# Editing an antibody against ribosomal silencing factor RsfS

The target is RsfS from Alphaproteobacteria, whose residues carry no prefix: MIPPSSTLADRVYAFLDENKALDIVKIDLEGKSAFADAMIVANGTSGRFVKNLADKLKEFFHKNGYTDIHIEGTTTCDWVLVDGHDVIVHLFRPEIRELYNLEKMWSADFKHVSEA

The starting antibody Fv has heavy (H:) and light (L:) chains, each numbered sequentially: VH: QVQLQESGPGLVQPSQSLSITCTVSGFSLLKYEVHWVRQSPGKGLEWLGVIDLFENARYNAAFISRLSISKDNSKSQVFFKMNSLQTNDTAIYFCVRQSLETGGLEYWGQGTLVTVSA VL: DVLMTQTPLSLPVSLGDQASISCRSSQTAPEIDGKSLLEWYLQKPGQSPKLLIYKASNRASGVPDRFSGSGSGTDFTLKISRVEAADLGVYYCFQIDRGQHTFGGGTKLEIK

A model of the two together, with the target as the first chain:
Amino acid sequence: MIPPSSTLADRVYAFLDENKALDIVKIDLEGKSAFADAMIVANGTSGRFVKNLADKLKEFFHKNGYTDIHIEGTTTCDWVLVDGHDVIVHLFRPEIRELYNLEKMWSADFKHVSEA
Amino acid sequence: QVQLQESGPGLVQPSQSLSITCTVSGFSLLKYEVHWVRQSPGKGLEWLGVIDLFENARYNAAFISRLSISKDNSKSQVFFKMNSLQTNDTAIYFCVRQSLETGGLEYWGQGTLVTVSA
Amino acid sequence: DVLMTQTPLSLPVSLGDQASISCRSSQTAPEIDGKSLLEWYLQKPGQSPKLLIYKASNRASGVPDRFSGSGSGTDFTLKISRVEAADLGVYYCFQIDRGQHTFGGGTKLEIK
């Protein structure tokens, strides 16, 4: 039986997918954070796309009742953090995600993840 | 306010191991990577390695055989361990957070001096 | 291994002079949007290094426009059009390269 309700993390994942973010990964933060439920990592194809996606995501969080959203990294848009309290979102250019070798960084220590 | 603070032993004998703890505040280790840099009179600044969001470390190739970096997200601590110290490892050791706005190393700890002497 | 060579090691100047510092890498710097992942830092005595330039030519916030960075591939230059006393210290280039980051050996800018 699939869980009966969507979480904020599930809604953020769906929002990113609907807005054409790529390579979306959701990580359960149980045991890693007292406040955040999940981390989501995704790519945008250009700096402009990443910027627009971050702005839309901030609005999305506001519509879900979160009004104190921090965004960092928009000067370059190489790596943008959108801190939604319960859900931490990292947006990357693919080149930056590859440069930091992040695609090889999913270890056995992280909880079960889902993919688009 | 973003702060990083190193705590190390001060004095180490040759061939022994060095352990330094970096305690961070004002940010979460789930949101930012932490780098290690040292500074010595002979070589200036040297990048040593980084611990990423996912607890994987990357190291300067010259140090990879004797350096281990790890962290505990819940304690807001990063751990630096280097084995087989020699006198030329005498340096000030820093933990450093990058700025996501520039990608540059903009948030430095005060540094901890480690002297390696017989 | 990436080797970063800075020249000169020491650069004596008079105030108001132009200064030019070279950084040469043994390996081509990675690029994002045509900009090399190379940075310049200034360290004054008793202080931590301060970012001056990122992506080879972008000035960090608060850095005066008399500082300019240029170059691509393996050869990079930092220029200071009119040296002021506040500019004295040690300059480092820093290359970001797939999981590896490398500082140059430093250039000390000092008064003649």

Every structure and binding outcome here is predicted from a model of the interface, not measured.

## 1. What does H:L30F + H:L53N + H:L100M + L:D33P do?

H:L30 rests against L29, M39 and I88, and its backbone hydrogen-bonds to H90. H:L53 touches W79 and H90, H:L100 touches E72 and W79, and L:D33 forms a salt bridge with R93.

Prediction: The calculation strongly disfavors this variant, and the starting design remains the parent sequence.

No reliable bound arrangement emerges. Crowding, lost nonpolar contact or the missing salt bridge could each contribute.

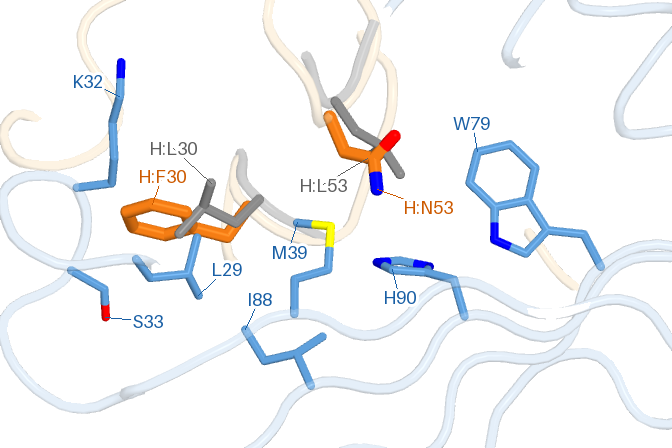
H:L30F + H:L53N is overlaid on the parent pose near M39, W79 and H90, with old side chains gray, new ones orange and target residues blue. Throughout, dashed lines are the polar contacts of just the one model drawn; the text follows the consensus of the predictions, so the two can differ.

## 2. How does H:L100D fare?

This CDR-H3 leucine lies against E72 and W79, with a backbone hydrogen bond to E72.

Prediction: Binding is expected to be far weaker, and the edit is dropped.

The model cannot place the antibody with confidence. Aspartate probably suffers from bringing a negative charge beside E72 while removing nonpolar cover from W79.

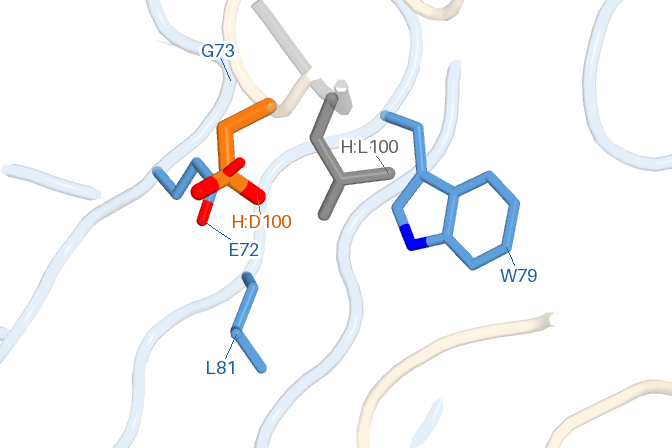
H:L100D is overlaid on the parent pose beside E72, W79 and L81.

## 3. What follows from H:R58Q + H:G103L + L:I32L?

H:R58 in CDR-H2 touches Y100 and hydrogen-bonds to its backbone. H:G103 in CDR-H3 has no lasting target contact, while L:I32 in CDR-L1 meets E95 and I96.

Prediction: The calculation favors this variant, which becomes the parent sequence.

H:Q58 hydrogen-bonds to N101, H:L103 reaches W79, I96 and Y100, and L:L32 adds contact with R93. Nearby, the backbones of L:R98 and L99 form a hydrogen bond. Covering a hydrophobic patch that glycine leaves open plausibly helps, although no edit is tested alone.

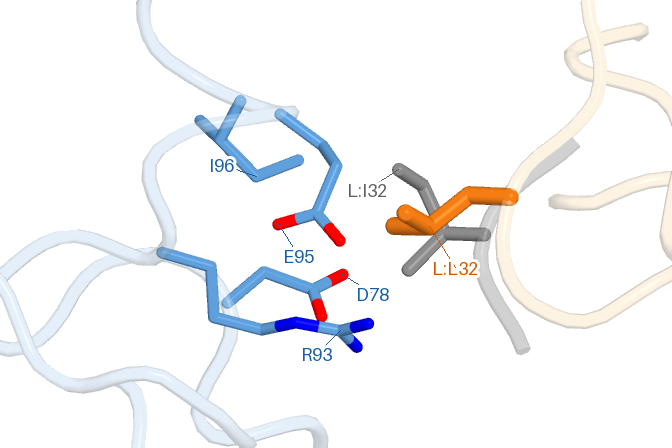
L:I32L is shown with R93, E95 and I96.

## 4. What is the effect of H:Y32H?

H:Y32 in CDR-H1 hydrogen-bonds to E72 and leans on both E72 and L81.

Prediction: By the model, this variant is more likely to bind, and the edit is carried forward.

Histidine keeps the hydrogen bond but gives up the packing, while the H:E101 backbone recovers a bond to T76 lost in variant 3. The smaller ring may satisfy E72 while letting the neighboring loop settle.

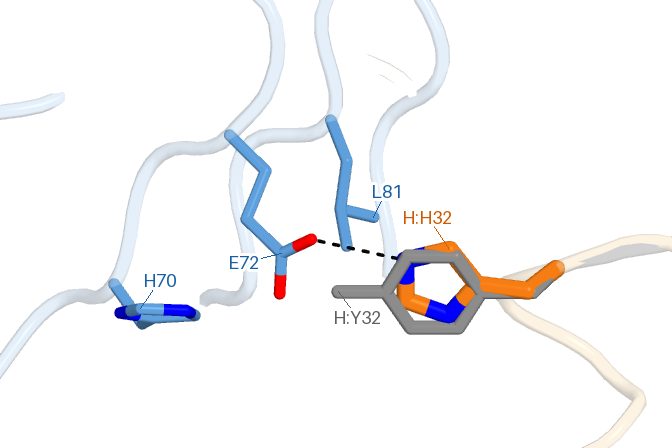
H:Y32H appears beside H70, E72 and L81.

## 5. What happens with H:E101D?

H:E101 in CDR-H3 hydrogen-bonds to the backbone of G73, T74 and T75 and to the T75 side chain. Its own backbone bonds to T76.

Prediction: Modeled binding is weaker, so glutamate stays.

Aspartate makes the same contacts, so these do not explain the result. Its shorter reach may shift the antibody: elsewhere, H:L100 leaves L81 and the CDR-H2 contacts rearrange.

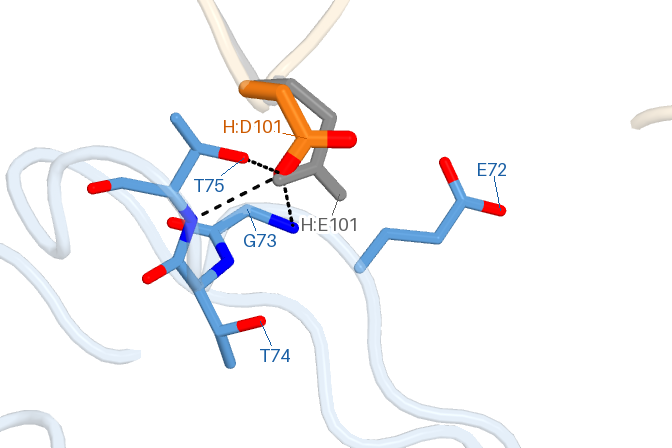
H:E101D is shown against G73, T74 and T75.

## 6. How does H:L53E + L:L32G + L:L37M compare?

H:L53 in CDR-H2 sits on W79 and H90. In CDR-L1, L:L32 covers R93, E95 and I96, and L:L37 touches L99.

Prediction: The model finds this variant far less likely to bind, and the parent sequence stands.

The bound position is too uncertain to read contacts from. Placing a charge against W79 and removing the L:L32 side chain are both plausible costs, but their effects cannot be separated.

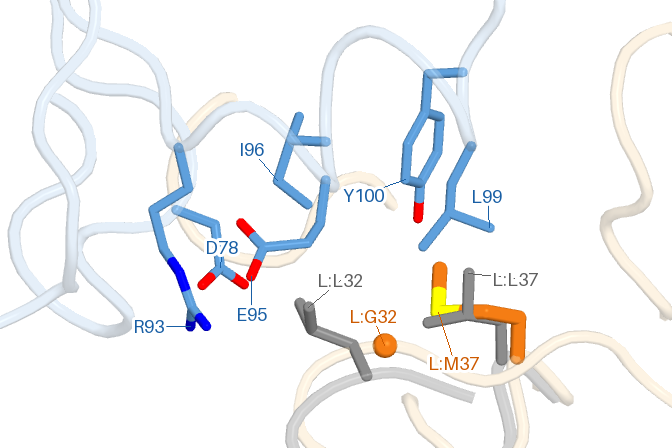
L:L32G + L:L37M is overlaid on the parent pose near R93, E95, I96 and L99.

## 7. What does H:K31S + H:D52N + H:E55D + L:A60V change?

H:K31 in CDR-H1 pairs with D83 and lies along L81 and I88. In CDR-H2, H:D52 touches L102, while H:E55 pairs with K32 and touches W106. L:A60 in CDR-L2 has no consistent target partner.

Prediction: The combination is disfavored by the calculation and set aside.

H:S31 retains only L81, H:N52 still meets L102, and neither H:D55 nor L:V60 holds a target contact. Losing the salt bridges and lysine's long nonpolar stem may account for the decline.

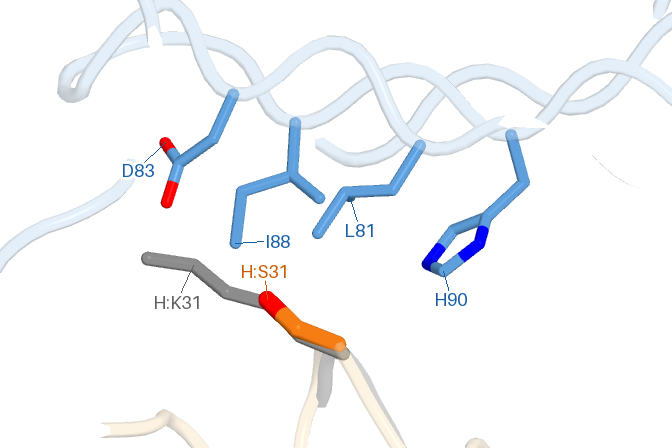
H:K31S is shown with L81, D83 and I88.

## 8. Where does L:Y54W lead?

L:Y54 is a framework residue that rests against T76.

Prediction: Computed binding is about the same, and tyrosine is retained.

Tryptophan reaches T75 as well as T76, but the H:E101 backbone loses its bond to T76. The gain and loss may offset each other.

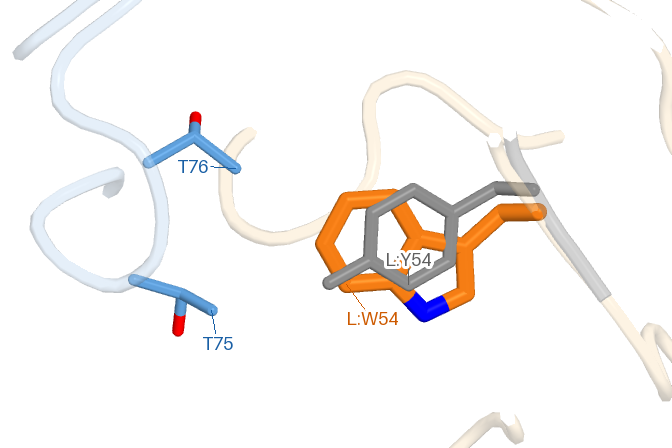
L:Y54W appears next to T75 and T76.

## 9. How does the interface respond to H:L53F?

H:L53 contacts W79 and H90 on the target's strands.

Prediction: Binding is predicted to weaken, so the parent sequence keeps leucine.

Phenylalanine additionally touches M39, V41, F92 and W106. However, H:F54 loses V41 and its backbone bond to W106, and H:L30 also leaves W106. The larger ring may win its contacts by displacing its neighbors.

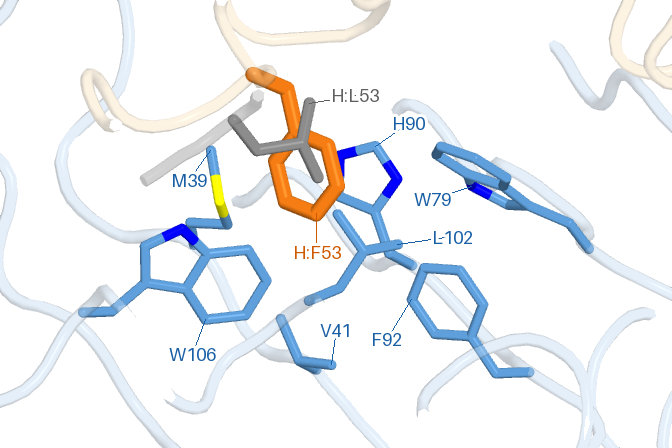
H:L53F is shown among M39, V41, W79, H90, F92 and W106.

## 10. What comes of H:E33I + H:D52N + L:L37F + L:D97T?

H:E33 in CDR-H1 lies against W79, H:D52 against L102, and L:L37 against L99. L:D97 in CDR-L3 only grazes L99.

Prediction: Modeled binding is stronger, and this variant becomes the parent sequence.

H:I33 spans W79 and Y100, H:N52 adds a hydrogen bond to the Y100 backbone, and L:F37 covers I96 and L99. L:T97 remains marginal, and H:E55 loses its salt bridge with K32.

Shedding negative charges around this hydrophobic surface probably makes it easier to bury. No single edit can take the credit, and H:D52N also occurs in the disfavored variant 7.

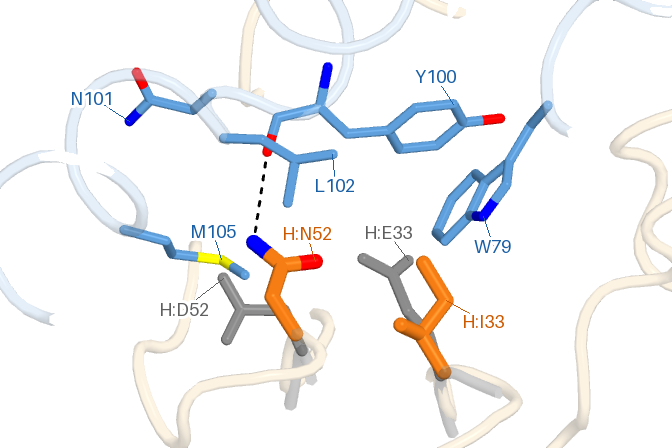
H:D52N + H:E33I is shown with W79, Y100 and L102.

## 11. How does H:N52D + L:F37Y + L:G99Y fare?

H:N52 bonds to the Y100 backbone and touches L102. L:F37 contacts I96 and L99, while L:G99 in CDR-L3 just brushes L99.

Prediction: The calculation shows no clear preference, leaving the parent sequence in place.

H:D52 loses the Y100 bond, and L:Y99 finds no stable partner. L:Y37 trades its L99 contact for a hydrogen bond to D78, and L:R98 gains a salt bridge with E103. These exchanges may roughly cancel.

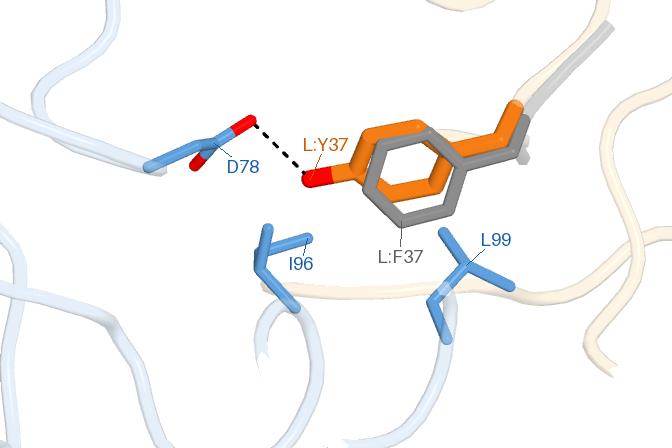
L:F37Y appears with D78, I96 and L99.

## 12. What does H:I33L do?

H:I33 sits against the rings of W79 and Y100.

Prediction: By the model, the variant is about as likely to bind, and isoleucine stays.

Leucine touches the same residues, suggesting that nonpolar bulk matters more here than where the side chain branches.

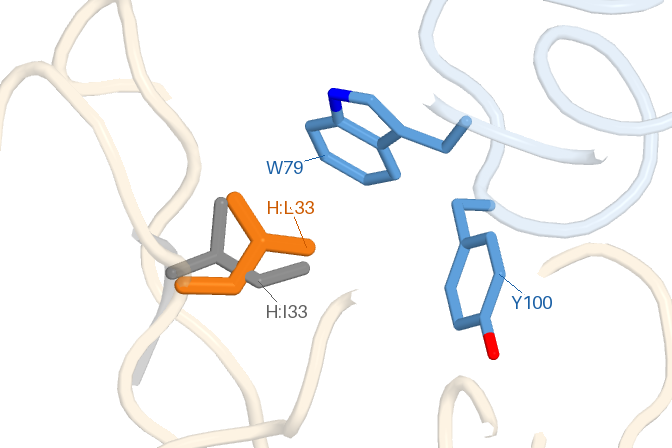
H:I33L is shown beside W79 and Y100.

## 13. What happens with H:L100H?

In the current parent sequence, H:L100 contacts E72, W79 and L81.

Prediction: Expected binding is essentially unchanged, and the edit is not adopted.

Histidine preserves these contacts. Together with variant 2, this suggests that the site accepts a largely neutral side chain big enough to cover W79, but not a short, acidic one.

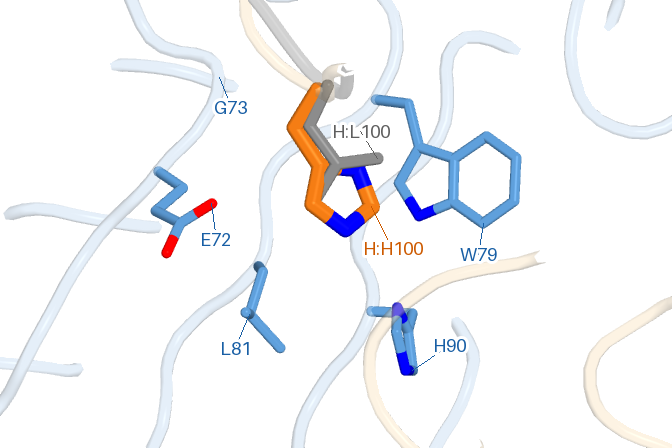
H:L100H is shown among E72, W79 and L81.

## 14. What is the effect of L:K55F?

L:K55 in CDR-L2 forms a salt bridge with D78.

Prediction: The calculation puts the variant roughly level with the parent sequence, which is kept.

Phenylalanine rests on T76, while L:K35 takes over the pairing with D78. This substitute lysine may explain why the edit is tolerated.

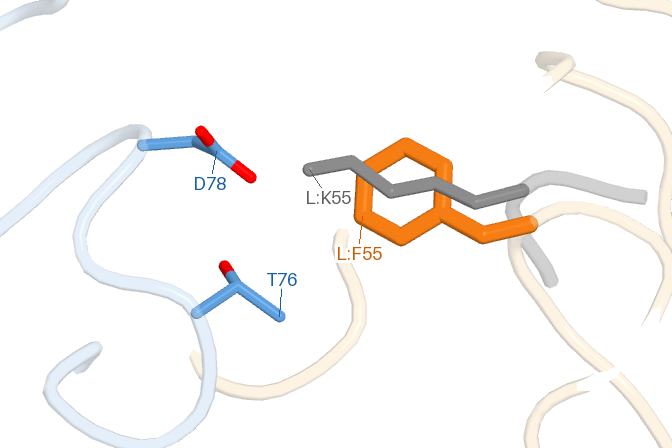
L:K55F appears near T76 and D78.

## What does RsfS want from a binder?

The best design overall carries the edits of variants 3, 4 and 10: VH: QVQLQESGPGLVQPSQSLSITCTVSGFSLLKHIVHWVRQSPGKGLEWLGVINLFENAQYNAAFISRLSISKDNSKSQVFFKMNSLQTNDTAIYFCVRQSLETLGLEYWGQGTLVTVSA VL: DVLMTQTPLSLPVSLGDQASISCRSSQTAPELDGKSFLEWYLQKPGQSPKLLIYKASNRASGVPDRFSGSGSGTDFTLKISRVEAADLGVYYCFQITRGQHTFGGGTKLEIK

Its predicted binding is far stronger than that of the starting design, and its interface is modeled with confidence.

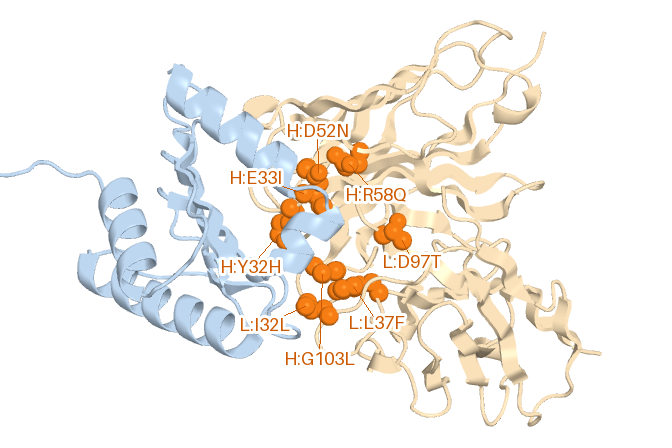
The final complex shows the target in pale blue and the binder in pale orange, with side chains that differ from the start as orange spheres.

The predictions favor nonpolar cover over W79 and the helix bearing I96, L99 and Y100. H:I33, H:L103, L:L32 and L:F37 supply it, with H:N52 bonding to the adjacent backbone, although all arrive in combined edits. Leucine serves about equally at H:33, as does histidine at H:100. On the neighboring surface around M39, H:L30, H:L53 and H:F54 provide the packing, with leucine preferred to phenylalanine at H:53.

Around these patches, the model favors polar partners of suitable reach: histidine over tyrosine at H:32 for E72, and glutamate over aspartate at H:101 for the G73 to T75 loop. The best design also keeps H:K31 opposite D83, L:D33 opposite R93 and L:K55 opposite D78, though another lysine appears able to fill that last role.

The predictions argue most clearly against aspartate at H:100. Combinations that make H:53 polar or charged, or that cut back H:K31 or L:L32, are also disfavored, though the share of each edit is unknown.